Mutation review of a nanobody against a nuclear transport factor 2 family protein

The target is a nuclear transport factor 2 family protein from Planctomycetota, and each chain is numbered sequentially as shown.

Target sequence: MSTVTRRRWSLAAILCLGLLAAVSARGQSAADDAREQEVRDLIDRYFRTWSAQDIDRYGQCFAPQAVVQLVDAKGGLTTMPLGPFLRSQQEAQRRATAPMTETPESIAIRFDAKLAHALVYWKLVDGPRTEYGYDHFTFVRQDGKWRIAHLVFYAVSEAKPG

Starting nanobody sequence: QVQLAESGGGLVQPGGSLRLSCSASGGTSSILIMGWYRQAPGKQRELVASIEFLPTERTNYADSVKGRFTISRDNVEKRVYLEMNNLKPEDTAVYYCNAFAIDGDYWGQGTQVTVSS

Predicted starting complex, target first:
């Protein structure tokens, strides 16, 4: 086996390789924590911008190619591209006569080789009414940023008018 | 294509009541929000009440009608109702049903409500 320039397998070289491996392992762990925090920050921004009625910044949480699906009480699906979805949210907020605040009550995030997924249980306060529901997110990384590629959501309770 | 048909307008005395109905047909599964707007002569069309169809039945009312008007829906028959109580002369207008759907807004032709002695 060629030395080096093989000099490379002396005890000093072995120690340097060990130190580099340890640094690399810590770097990978920090990168995993950072990507999870990036996804949590995106989810928080999604709820914060919606509650602030900032549909433009809310829309920036999504990939332009995103698809949104709503599930009704009978399990039927309504499917929209991002544009129509954002217009519907803007219209609902334009029609609102009291502040609406939607907050994540619990967040479960999972990663695989390429994507992130989140299940979020949310609470909506709309005047005297409180509603709850679930958002199911699939995230993709585009241009160095996580973005929502798919959202499926539904409500589990409705506040009934007085 | 969604088509909307209103009914229930008419002439009523102050303090009276009317019930407007709107039936939707066509691609009604694409409807996300329905509501009622009104337009008095010389004024801009204004939202009176709206009801979301998905994911929840969230309702909204103009301040001028809160406590007097109630919007409701029949999802099976794809109808929306506006119960109008304690009507005032200021409620006189043409009332339009509106459906906000995935592919755009749809409007009915309007029904006249006149509140007068």
């Amino acid at each position: 086996m060629s030395t080096v320039t093989r000099r490379r397998w002396s005890l000093a070289a072995i120690l340097c390789l060990g130190l580099l491996a340890a640094v690399s392992a810590r770097g990978q762990s920090a990168a995993d924590d950072a990507r999870e925090q990036e996804v949590r920050d995106l989810i928080d921004r999604y709820f914060r911008t919606w509650s602030a009625q900032d549909i433009d910044r809310y829309g920036q949480c999504f990939a332009p190619q995103a698809v949104v699906q709503l599930v009704d009480a009978k399990g039927g699906l309504t499917t929209m591209p991002l544009g129509p979805f954002l217009r519907s949210q803007q219209e609902a907020q334009r029609r609102a006569t009291a502040p609406m605040t939607e907050t994540p009550e619990s967040i479960a995030i999972r990663f695989d080789a390429k994507l992130a997924h989140a299940l979020v249980y949310w609470k909506l306060v709309d005047g005297p009414r409180t509603e709850y529901g679930y958002d199911h997110f699939t995230f993709v990384r585009q241009d160095g940023k996580w973005r929502i590629a798919h959202l499926v959501f539904y409500a589990v309770s409705e506040a009934k008018p007085g | 294509q969604v088509q909307l048909a209103e009914s229930g307008g008419g002439l009523v005395q102050p303090g009276g009541s009317l019930r407007l109905s709107c039936s939707a047909s066509g691609g009604t599964s694409s409807i996300l929000i329905m509501g009622w707007y009104r337009q008095a002569p010389g004024k801009q069309r204004e939202l009176v009440a709206s009801i979301e169809f998905l994911p929840t039945e969230r309702t909204n009312y103009a301040d001028s009608v809160k406590g007097r008007f109630t919007i409701s829906r029949d999802n099976v028959e794809k109808r929306v109702y506006l119960e109008m109580n304690n009507l005032k002369p200021e409620d006189t207008a043409v009332y339009y049903c509106n459906a906000f759907a995935i592919d755009g807004d749809y409007w009915g032709q309007g029904t006249q409500v006149t509140v007068s002695s």

All structures and outcomes described here are computed, and no experiment has yet tested any of them.

Trial 1 makes the mutations Leu32Gln + Arg58Leu in the starting design. The pair is expected to be a much weaker binder, so the starting design stays the best so far. In it, the binder's Leu32, in CDR1, rests against the target's Met80, while Arg58, in CDR2, lies against the target's Met100, Asp126 and Arg129. With both changed, the model no longer settles on a reliable placement. One likely factor is charge: leucine at 58 cannot offer the positive group that arginine holds near Asp126.

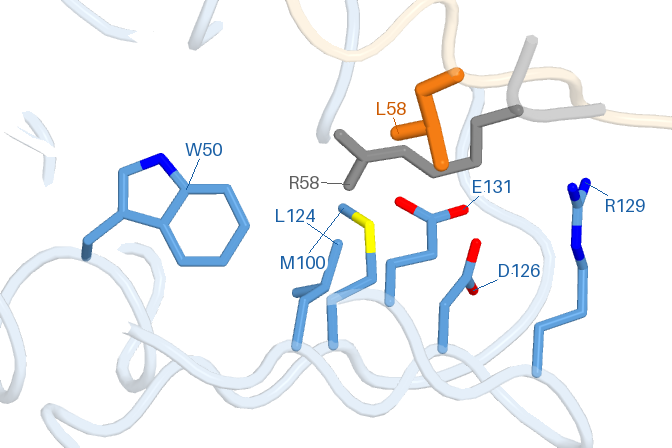
Close-up of Arg58Leu near the target's Met100, Leu124, Asp126, Arg129 and Glu131, with the old side chain in gray, the new one in orange and target residues in blue. Only one of the repeated predictions is pictured each time, with dashes for its possible hydrogen bonds; only those that persist from model to model count as bonds in the text.

Trial 2 makes Leu54Ile + Thr56Asn + Asp105Glu. This variant outperforms the starting design in silico and becomes the best design so far, so all three mutations carry forward. In CDR2, Ile54 keeps the old leucine's contacts with the target's Leu70 and Asp72 and adds Val71. Asn56 gives up threonine's hydrogen bond to the target's Glu131 and lies against Ala155 instead. In CDR3, Asp105 had no lasting partner, whereas Glu105 forms a salt bridge with the target's Arg95, despite sitting near the like-charged Glu91. The extra length of glutamate may be what lets it reach. Elsewhere, the binder's Thr59 gains a backbone hydrogen bond to Arg129, and Asn60 loses contact with Ala96.

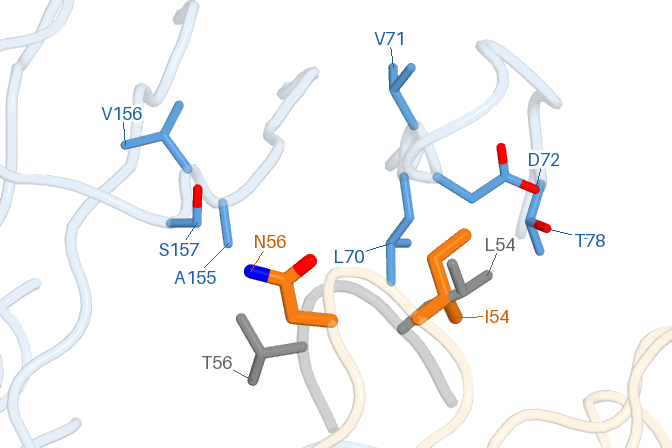
Close-up of Leu54Ile and Thr56Asn near the target's Leu70, Val71, Asp72, Ala155 and Val156.

Trial 3 makes Ser29Asp + Ile102Leu. It is predicted to bind more weakly, and neither mutation is kept. Position 29, in CDR1, has no steady partner on the target before or after. Position 102, in CDR3, touches the target's Met80 with either side chain. The mutated positions therefore do not explain the result. The visible losses lie elsewhere: the binder's Tyr37 drops a hydrogen bond to Arg94, Ile54 leaves Asp72, and Pro55 leaves Tyr154.

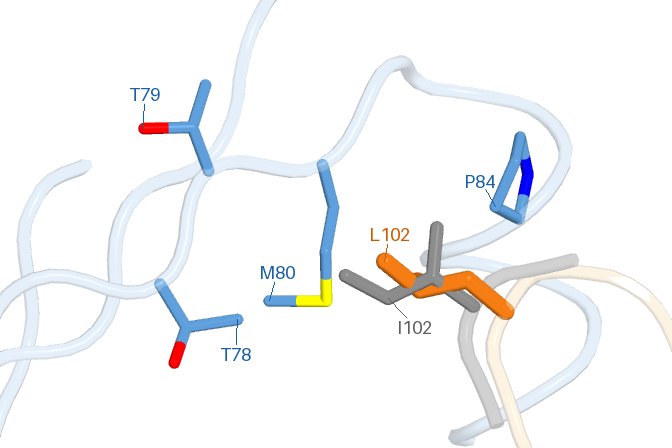
Close-up of Ile102Leu near the target's Thr78, Thr79, Met80 and Pro84.

Trial 4 makes Ser29Asp + Pro55Ala + Ile102Leu, adding one CDR2 mutation to the previous pair. This version also underperforms the best design in silico, and is dropped. Pro55 had lain against the target's Phe153, Tyr154 and Ala155; Ala55 keeps only a light touch on Ala155. Asp29 grazes Thr78, Leu102 still meets Met80, Arg58 gains Leu124, and Ile54 loses Asp72. Alanine's smaller side chain probably covers less of the nonpolar surface, but the other two mutations already came with a weaker prediction, so Pro55Ala cannot take all the blame.

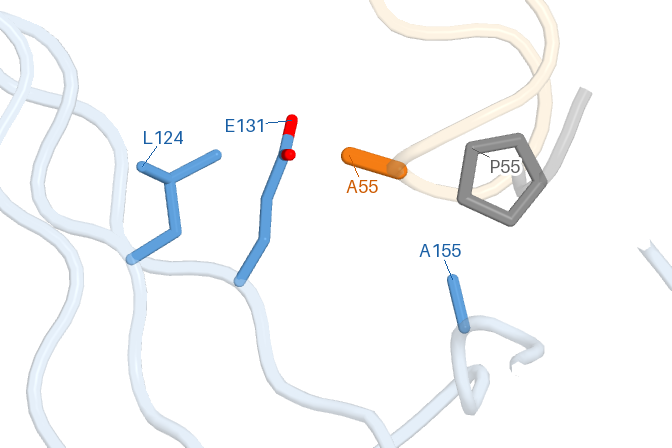
Close-up of Pro55Ala near the target's Leu124, Glu131 and Ala155, with the old binder laid onto the new pose.

Trial 5 makes Gly35Pro + Glu52Gln + Ile54Thr. The combination is expected to reduce affinity sharply, and the best design is unchanged. Before mutation, Gly35 in CDR1 comes lightly against the target's Arg95, Glu52 in CDR2 does the same with Ala92, and Ile54 sits firmly against Leu70, Val71 and Asp72. The variant has no trustworthy placement, so its new contacts cannot be read. Threonine is more polar than isoleucine and may suit the greasy Leu70 and Val71 less well, though the three effects cannot be separated.

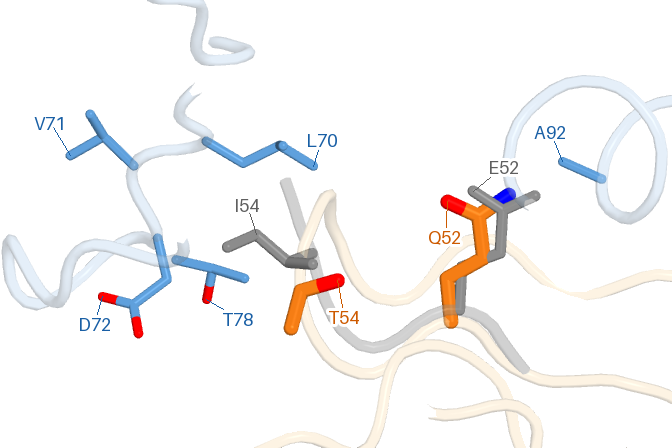
Close-up of Glu52Gln and Ile54Thr near the target's Leu70, Val71, Asp72 and Ala92, with the variant laid onto the earlier design's pose.

Trial 6 makes Glu52Ile + Asn98Asp + Ile102Leu. The result is predicted to bind more tightly; it becomes the best design so far, and all three mutations carry forward. Ile52 lies properly against the target's Ala92, which Glu52 only grazed. In CDR3, Asp98 turns asparagine's hydrogen bond to Arg95 into a salt bridge, and Leu102 keeps Met80 while adding Pro84. There are small costs: Ile54 loses Asp72 and Thr59 loses its backbone hydrogen bond to Arg129. The opposite charges of Asp98 and Arg95 plausibly help. Leu102 was present in two weaker variants, so its effect seems to depend on its company.

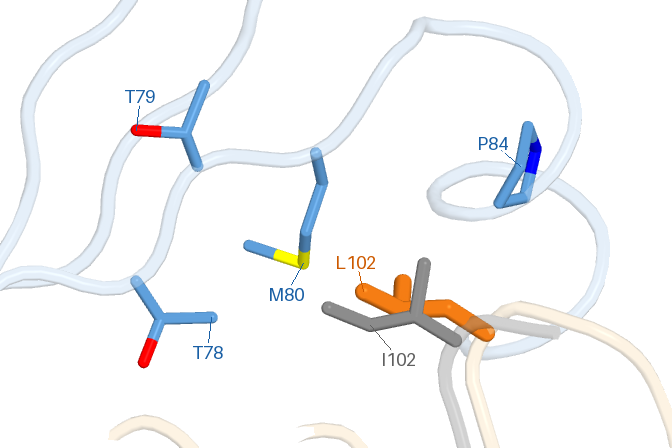
Close-up of Ile102Leu near the target's Thr78, Thr79, Met80 and Pro84, in the variant that also carries Glu52Ile and Asn98Asp.

Trial 7 makes Asn56Leu + Arg58Ile + Asp98Asn. It is expected to be a far weaker binder, and the best design stands. Asn56 had touched the target's Ala155 and used its side chain to hydrogen-bond the backbone of Val156; Leu56 only skims Glu131 and Ala155. Arg58 had a salt bridge with Asp126 and contact with Glu131, while Ile58 meets Leu124 instead. Asn98 returns to a plain hydrogen bond with Arg95. A new backbone hydrogen bond from the binder's Tyr61 to Thr97 does not make up the difference. The loss of two charge pairs is a reasonable explanation.

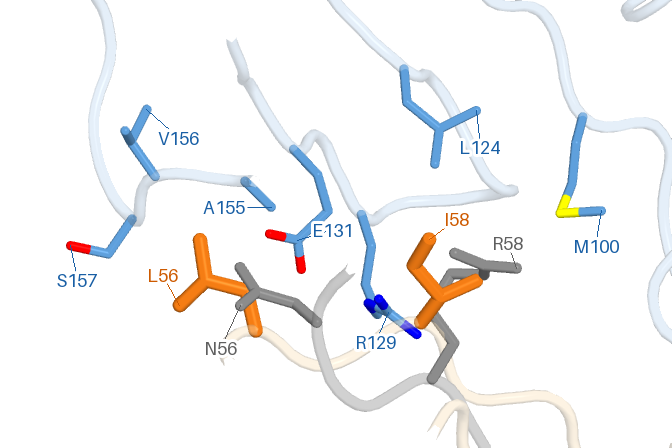
Close-up of Asn56Leu and Arg58Ile near the target's Leu124, Arg129, Glu131, Ala155 and Val156.

Trial 8 makes Ile52Thr + Asp98Val + Leu102Tyr. Predicted binding is much weaker, and none of the three is kept. The residues replaced are Ile52 against the target's Ala92, Asp98 in its salt bridge with Arg95, and Leu102 against Met80 and Pro84. No dependable placement emerges for the variant. Valine has no charge to offer Arg95, which may be part of the problem, but the trial cannot single it out.

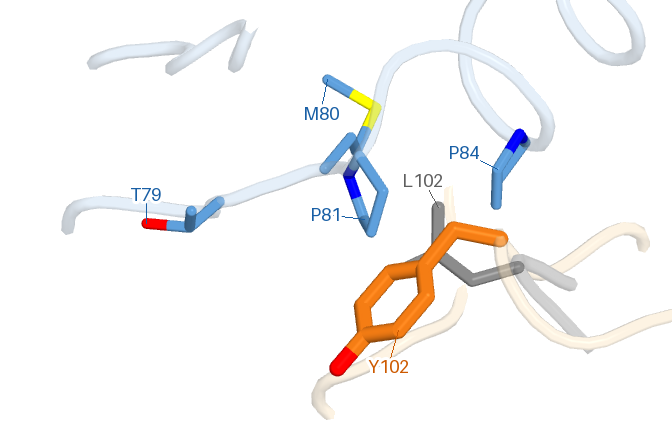
Close-up of Leu102Tyr near the target's Thr79, Met80, Pro81 and Pro84.

Trial 9 makes Ser50Glu + Pro55Met + Asp98Trp. This set heavily underperforms in silico, leaving the best design as it was. Ser50, in CDR2, lightly touches the target's Arg95; Pro55 now lies against Trp122, Phe153 and Ala155; and Asp98 holds its salt bridge with Arg95. Once more the model finds no clear placement. Tryptophan at 98 is both bulky and uncharged, a likely poor replacement for a small acid facing an arginine.

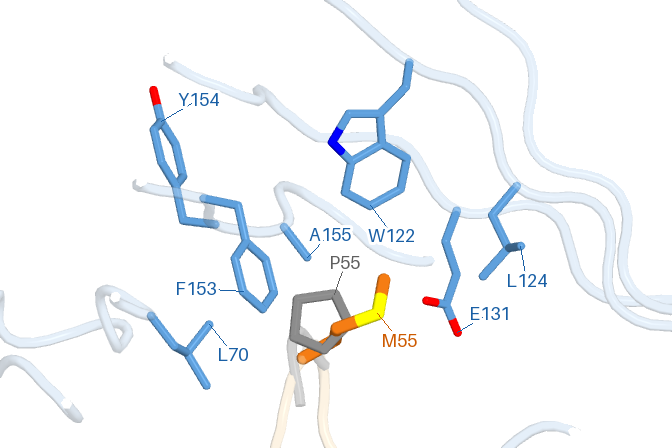
Close-up of Pro55Met near the target's Trp122, Leu124, Phe153, Tyr154 and Ala155.

Trial 10 makes Asn56Thr + Leu102Ile + Glu105Asp, returning three positions to their starting residues. The variant is predicted to bind more weakly, and the best design keeps Asn56, Leu102 and Glu105. Thr56 recovers a hydrogen bond to the target's Glu131 and still touches Ala155, but loses the bond to Val156's backbone. Ile102 keeps Met80 and Pro84 and even gains a backbone hydrogen bond to Arg87. Asp105, however, has no steady contact, so the salt bridge with Arg95 is gone. Its shorter side chain may simply fall short.

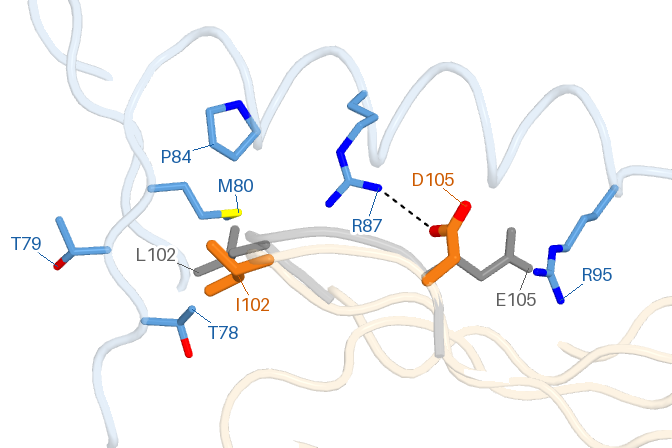
Close-up of Leu102Ile and Glu105Asp near the target's Met80, Pro84, Arg87 and Arg95.

Trial 11 makes Asn56Phe + Phe100Trp + Leu102Trp. These mutations are expected to reduce affinity, and are not carried forward. Phe56 touches more of the target than asparagine did, reaching Leu124, Arg129, Glu131 and Ala155, but loses the hydrogen bond to Val156's backbone. In CDR3, Trp100 keeps Arg87 and Glu91 but leaves Ser88, and Trp102 trades Met80 for Pro81 while holding Pro84. Arg58 gains Met100; Pro55 loses Ala155. The added bulk may push neighboring contacts out of place, which would explain why more aromatic surface brings no predicted gain.

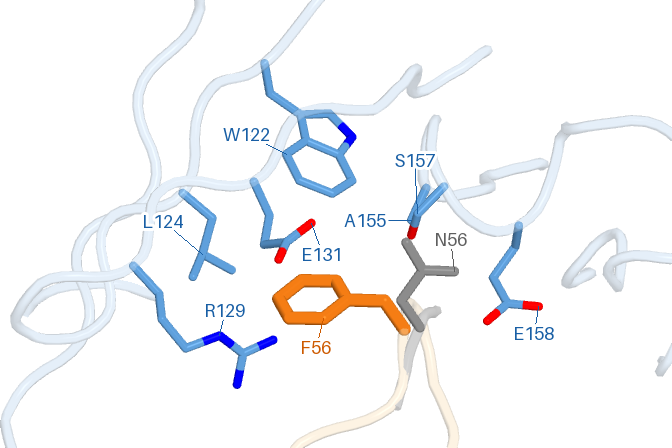
Close-up of Asn56Phe near the target's Trp122, Leu124, Arg129, Glu131 and Ala155.

Trial 12 makes Leu32Val + Glu57Asp. The pair is predicted to bind more tightly, so both mutations join the best design so far. Val32 gives up the target's Met80 and only brushes Ser88. In CDR2, Asp57 makes a backbone hydrogen bond to Arg129, where Glu57 had merely grazed Arg129 and Glu131. The smaller aspartate may let the loop sit closer, but Glu57 made the same bond in the starting design, so the contacts explain the gain only in part.

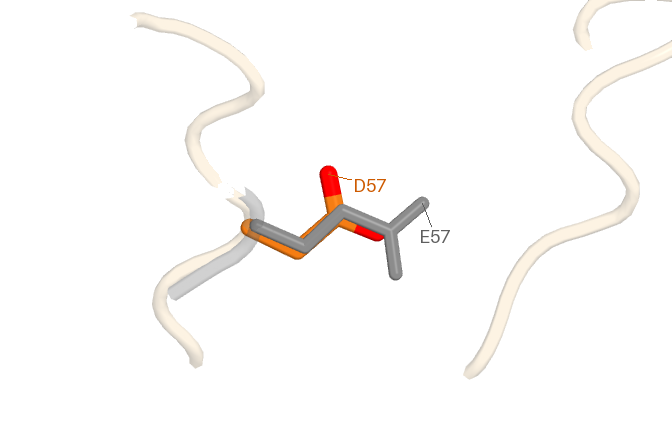
Close-up of Glu57Asp, where no target residue lies close enough to be drawn.

Trial 13 makes Ser50Arg + Arg58Thr + Thr59Val. It is expected to be a much weaker binder, and the best design does not change. Ser50 lightly touches the target's Arg95, Arg58 lies against Met100 and Arg129, and Thr59 has no steady partner. The mutated binder cannot be placed with any assurance. Arg50 is far larger than serine, as was Glu50 earlier, so crowding at this position is one possible cause.

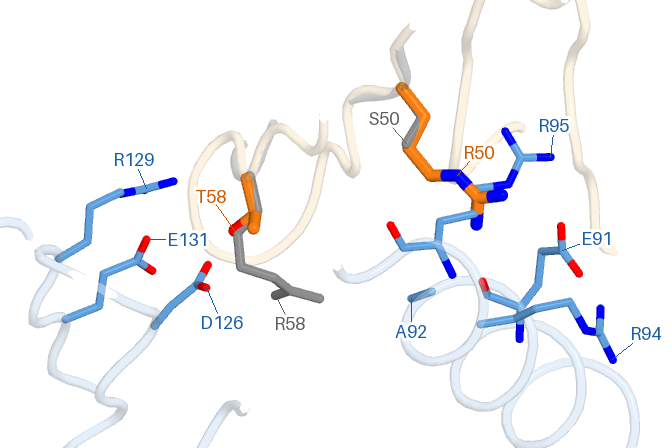
Close-up of Ser50Arg and Arg58Thr near the target's Arg95, Asp126, Arg129 and Glu131, with the variant laid onto the earlier design's pose.

Trial 14 makes Asn56Ile + Phe100Lys + Glu105Ile. The prediction is for much weaker binding, and all three are dropped. Asn56 sits against the target's Ala155, Phe100 against Arg87, Ser88 and Glu91, and Glu105 pairs with Arg95. The variant yields no pose worth interpreting. Isoleucine at 105 removes a negative charge facing Arg95, a probable contributor among three simultaneous changes.

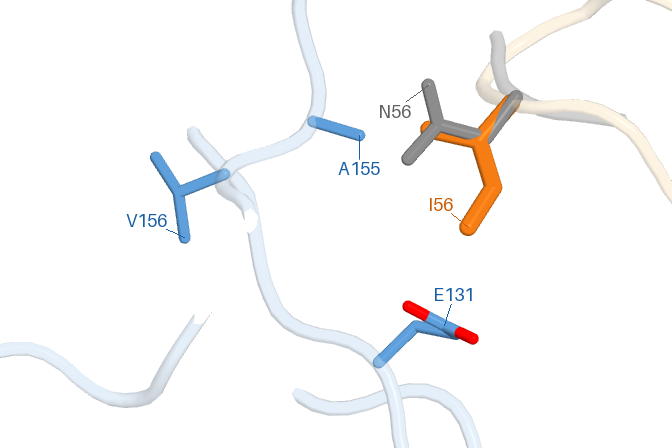
Close-up of Asn56Ile near the target's Glu131, Ala155 and Val156.

Trial 15 makes Ile52Tyr + Ile54Arg + Pro55Glu. This variant falls far behind the best design in silico, despite a longer list of polar contacts. Tyr52 keeps the target's Ala92 and adds a side-chain hydrogen bond to its backbone. Arg54 forms a salt bridge with Glu131 but leaves Leu70. Glu55 hydrogen-bonds Ser157 and touches Ala73, abandoning Trp122, Phe153 and Ala155. Ser50, Asn56 and Tyr61 also gain hydrogen bonds, to Arg95, Val156's backbone and Thr97 respectively, while Asn60 loses Arg95. Perhaps charged groups at 54 and 55 cannot repay the nonpolar contact they replace.

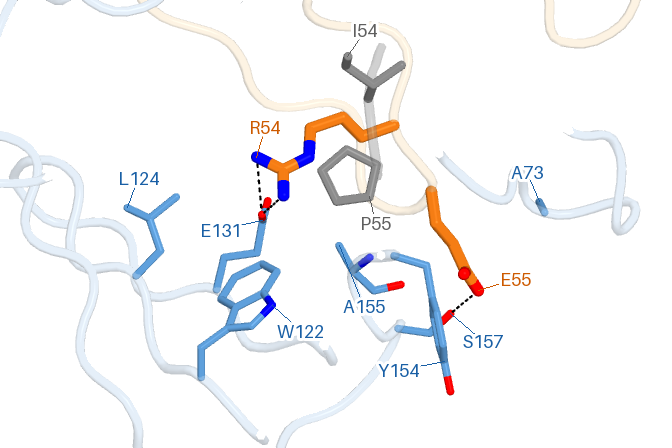
Close-up of Ile54Arg and Pro55Glu near the target's Ala73, Trp122, Glu131, Ala155 and Ser157, with the old binder laid onto the new pose.

Trial 16 makes Met34Ile + Pro55Leu + Phe100Glu. Affinity is expected to drop greatly, and the mutations are not kept. Position 34, in CDR1, lightly touches the target's Arg95 either way. Leu55 leaves Trp122, Phe153 and Ala155 for faint contacts with Gln89, Ala92 and Glu131, and Glu100 finds no steady partner. Ile54 gains Met80 and Ser88, and Arg58 gains Asp126, but Asp57 loses its backbone bond to Arg129. Glutamate lacks the aromatic surface of Phe100, which may account for part of the drop.

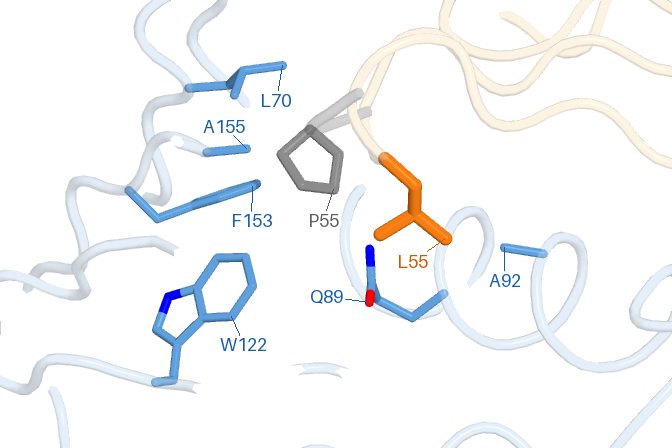
Close-up of Pro55Leu near the target's Leu70, Gln89, Ala92, Trp122, Phe153 and Ala155.

The overall best is the design from trial 12, predicted to bind far more tightly than the starting one. It carries Leu32Val, Glu52Ile, Leu54Ile, Thr56Asn, Glu57Asp, Asn98Asp, Ile102Leu and Asp105Glu.

Final nanobody sequence: QVQLAESGGGLVQPGGSLRLSCSASGGTSSIVIMGWYRQAPGKQRELVASIIFIPNDRTNYADSVKGRFTISRDNVEKRVYLEMNNLKPEDTAVYYCDAFALDGEYWGQGTQVTVSS

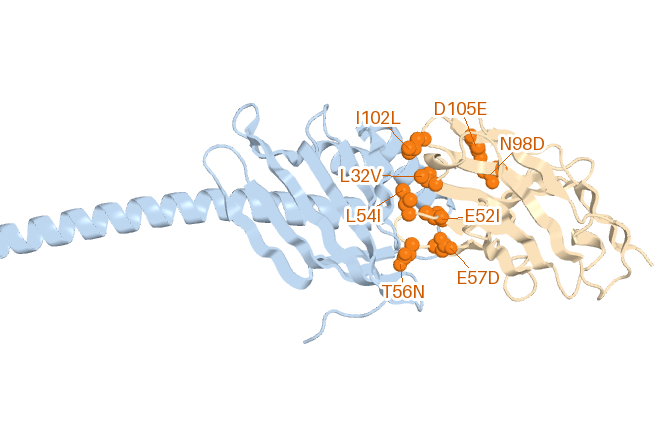
The whole final complex, with the target in pale blue, the binder in pale orange and the side chains that differ from the start as orange spheres.

Every trial changed at least two positions, so what follows is what the predictions favor, not proof about single residues. The target's Arg95 is the clearest anchor, and it calls for acids: Asp98 and the longer Glu105 both pair with it, and every variant that weakened or removed either pairing is predicted to be worse. The binder's Ile33, Leu47 and Asn60 also touch Arg95 but were never varied, so keeping them is the cautious choice.

CDR2 needs mainly nonpolar side chains: Ile52 by the target's Ala92, Ile54 by Leu70, and Pro55 by Trp122, Phe153 and Ala155. Polar or charged replacements at 54 and 55 fare badly, as do alanine, methionine and leucine at 55. Arg58 is best left alone, since leucine, isoleucine and threonine all accompany large predicted losses. Asn56 is favored over threonine and larger nonpolar residues, and position 50 is best kept small.

In CDR3, Phe100 suits the surface formed by Arg87, Ser88 and Glu91; tryptophan comes with a weaker prediction, and lysine or glutamate with much weaker ones. Position 102 wants a mid-sized greasy residue, leucine or isoleucine, beside Met80 and Pro84, not a large aromatic. Avoid trading nonpolar contact for extra polar bonds, because a longer list of contacts did not bring a better prediction.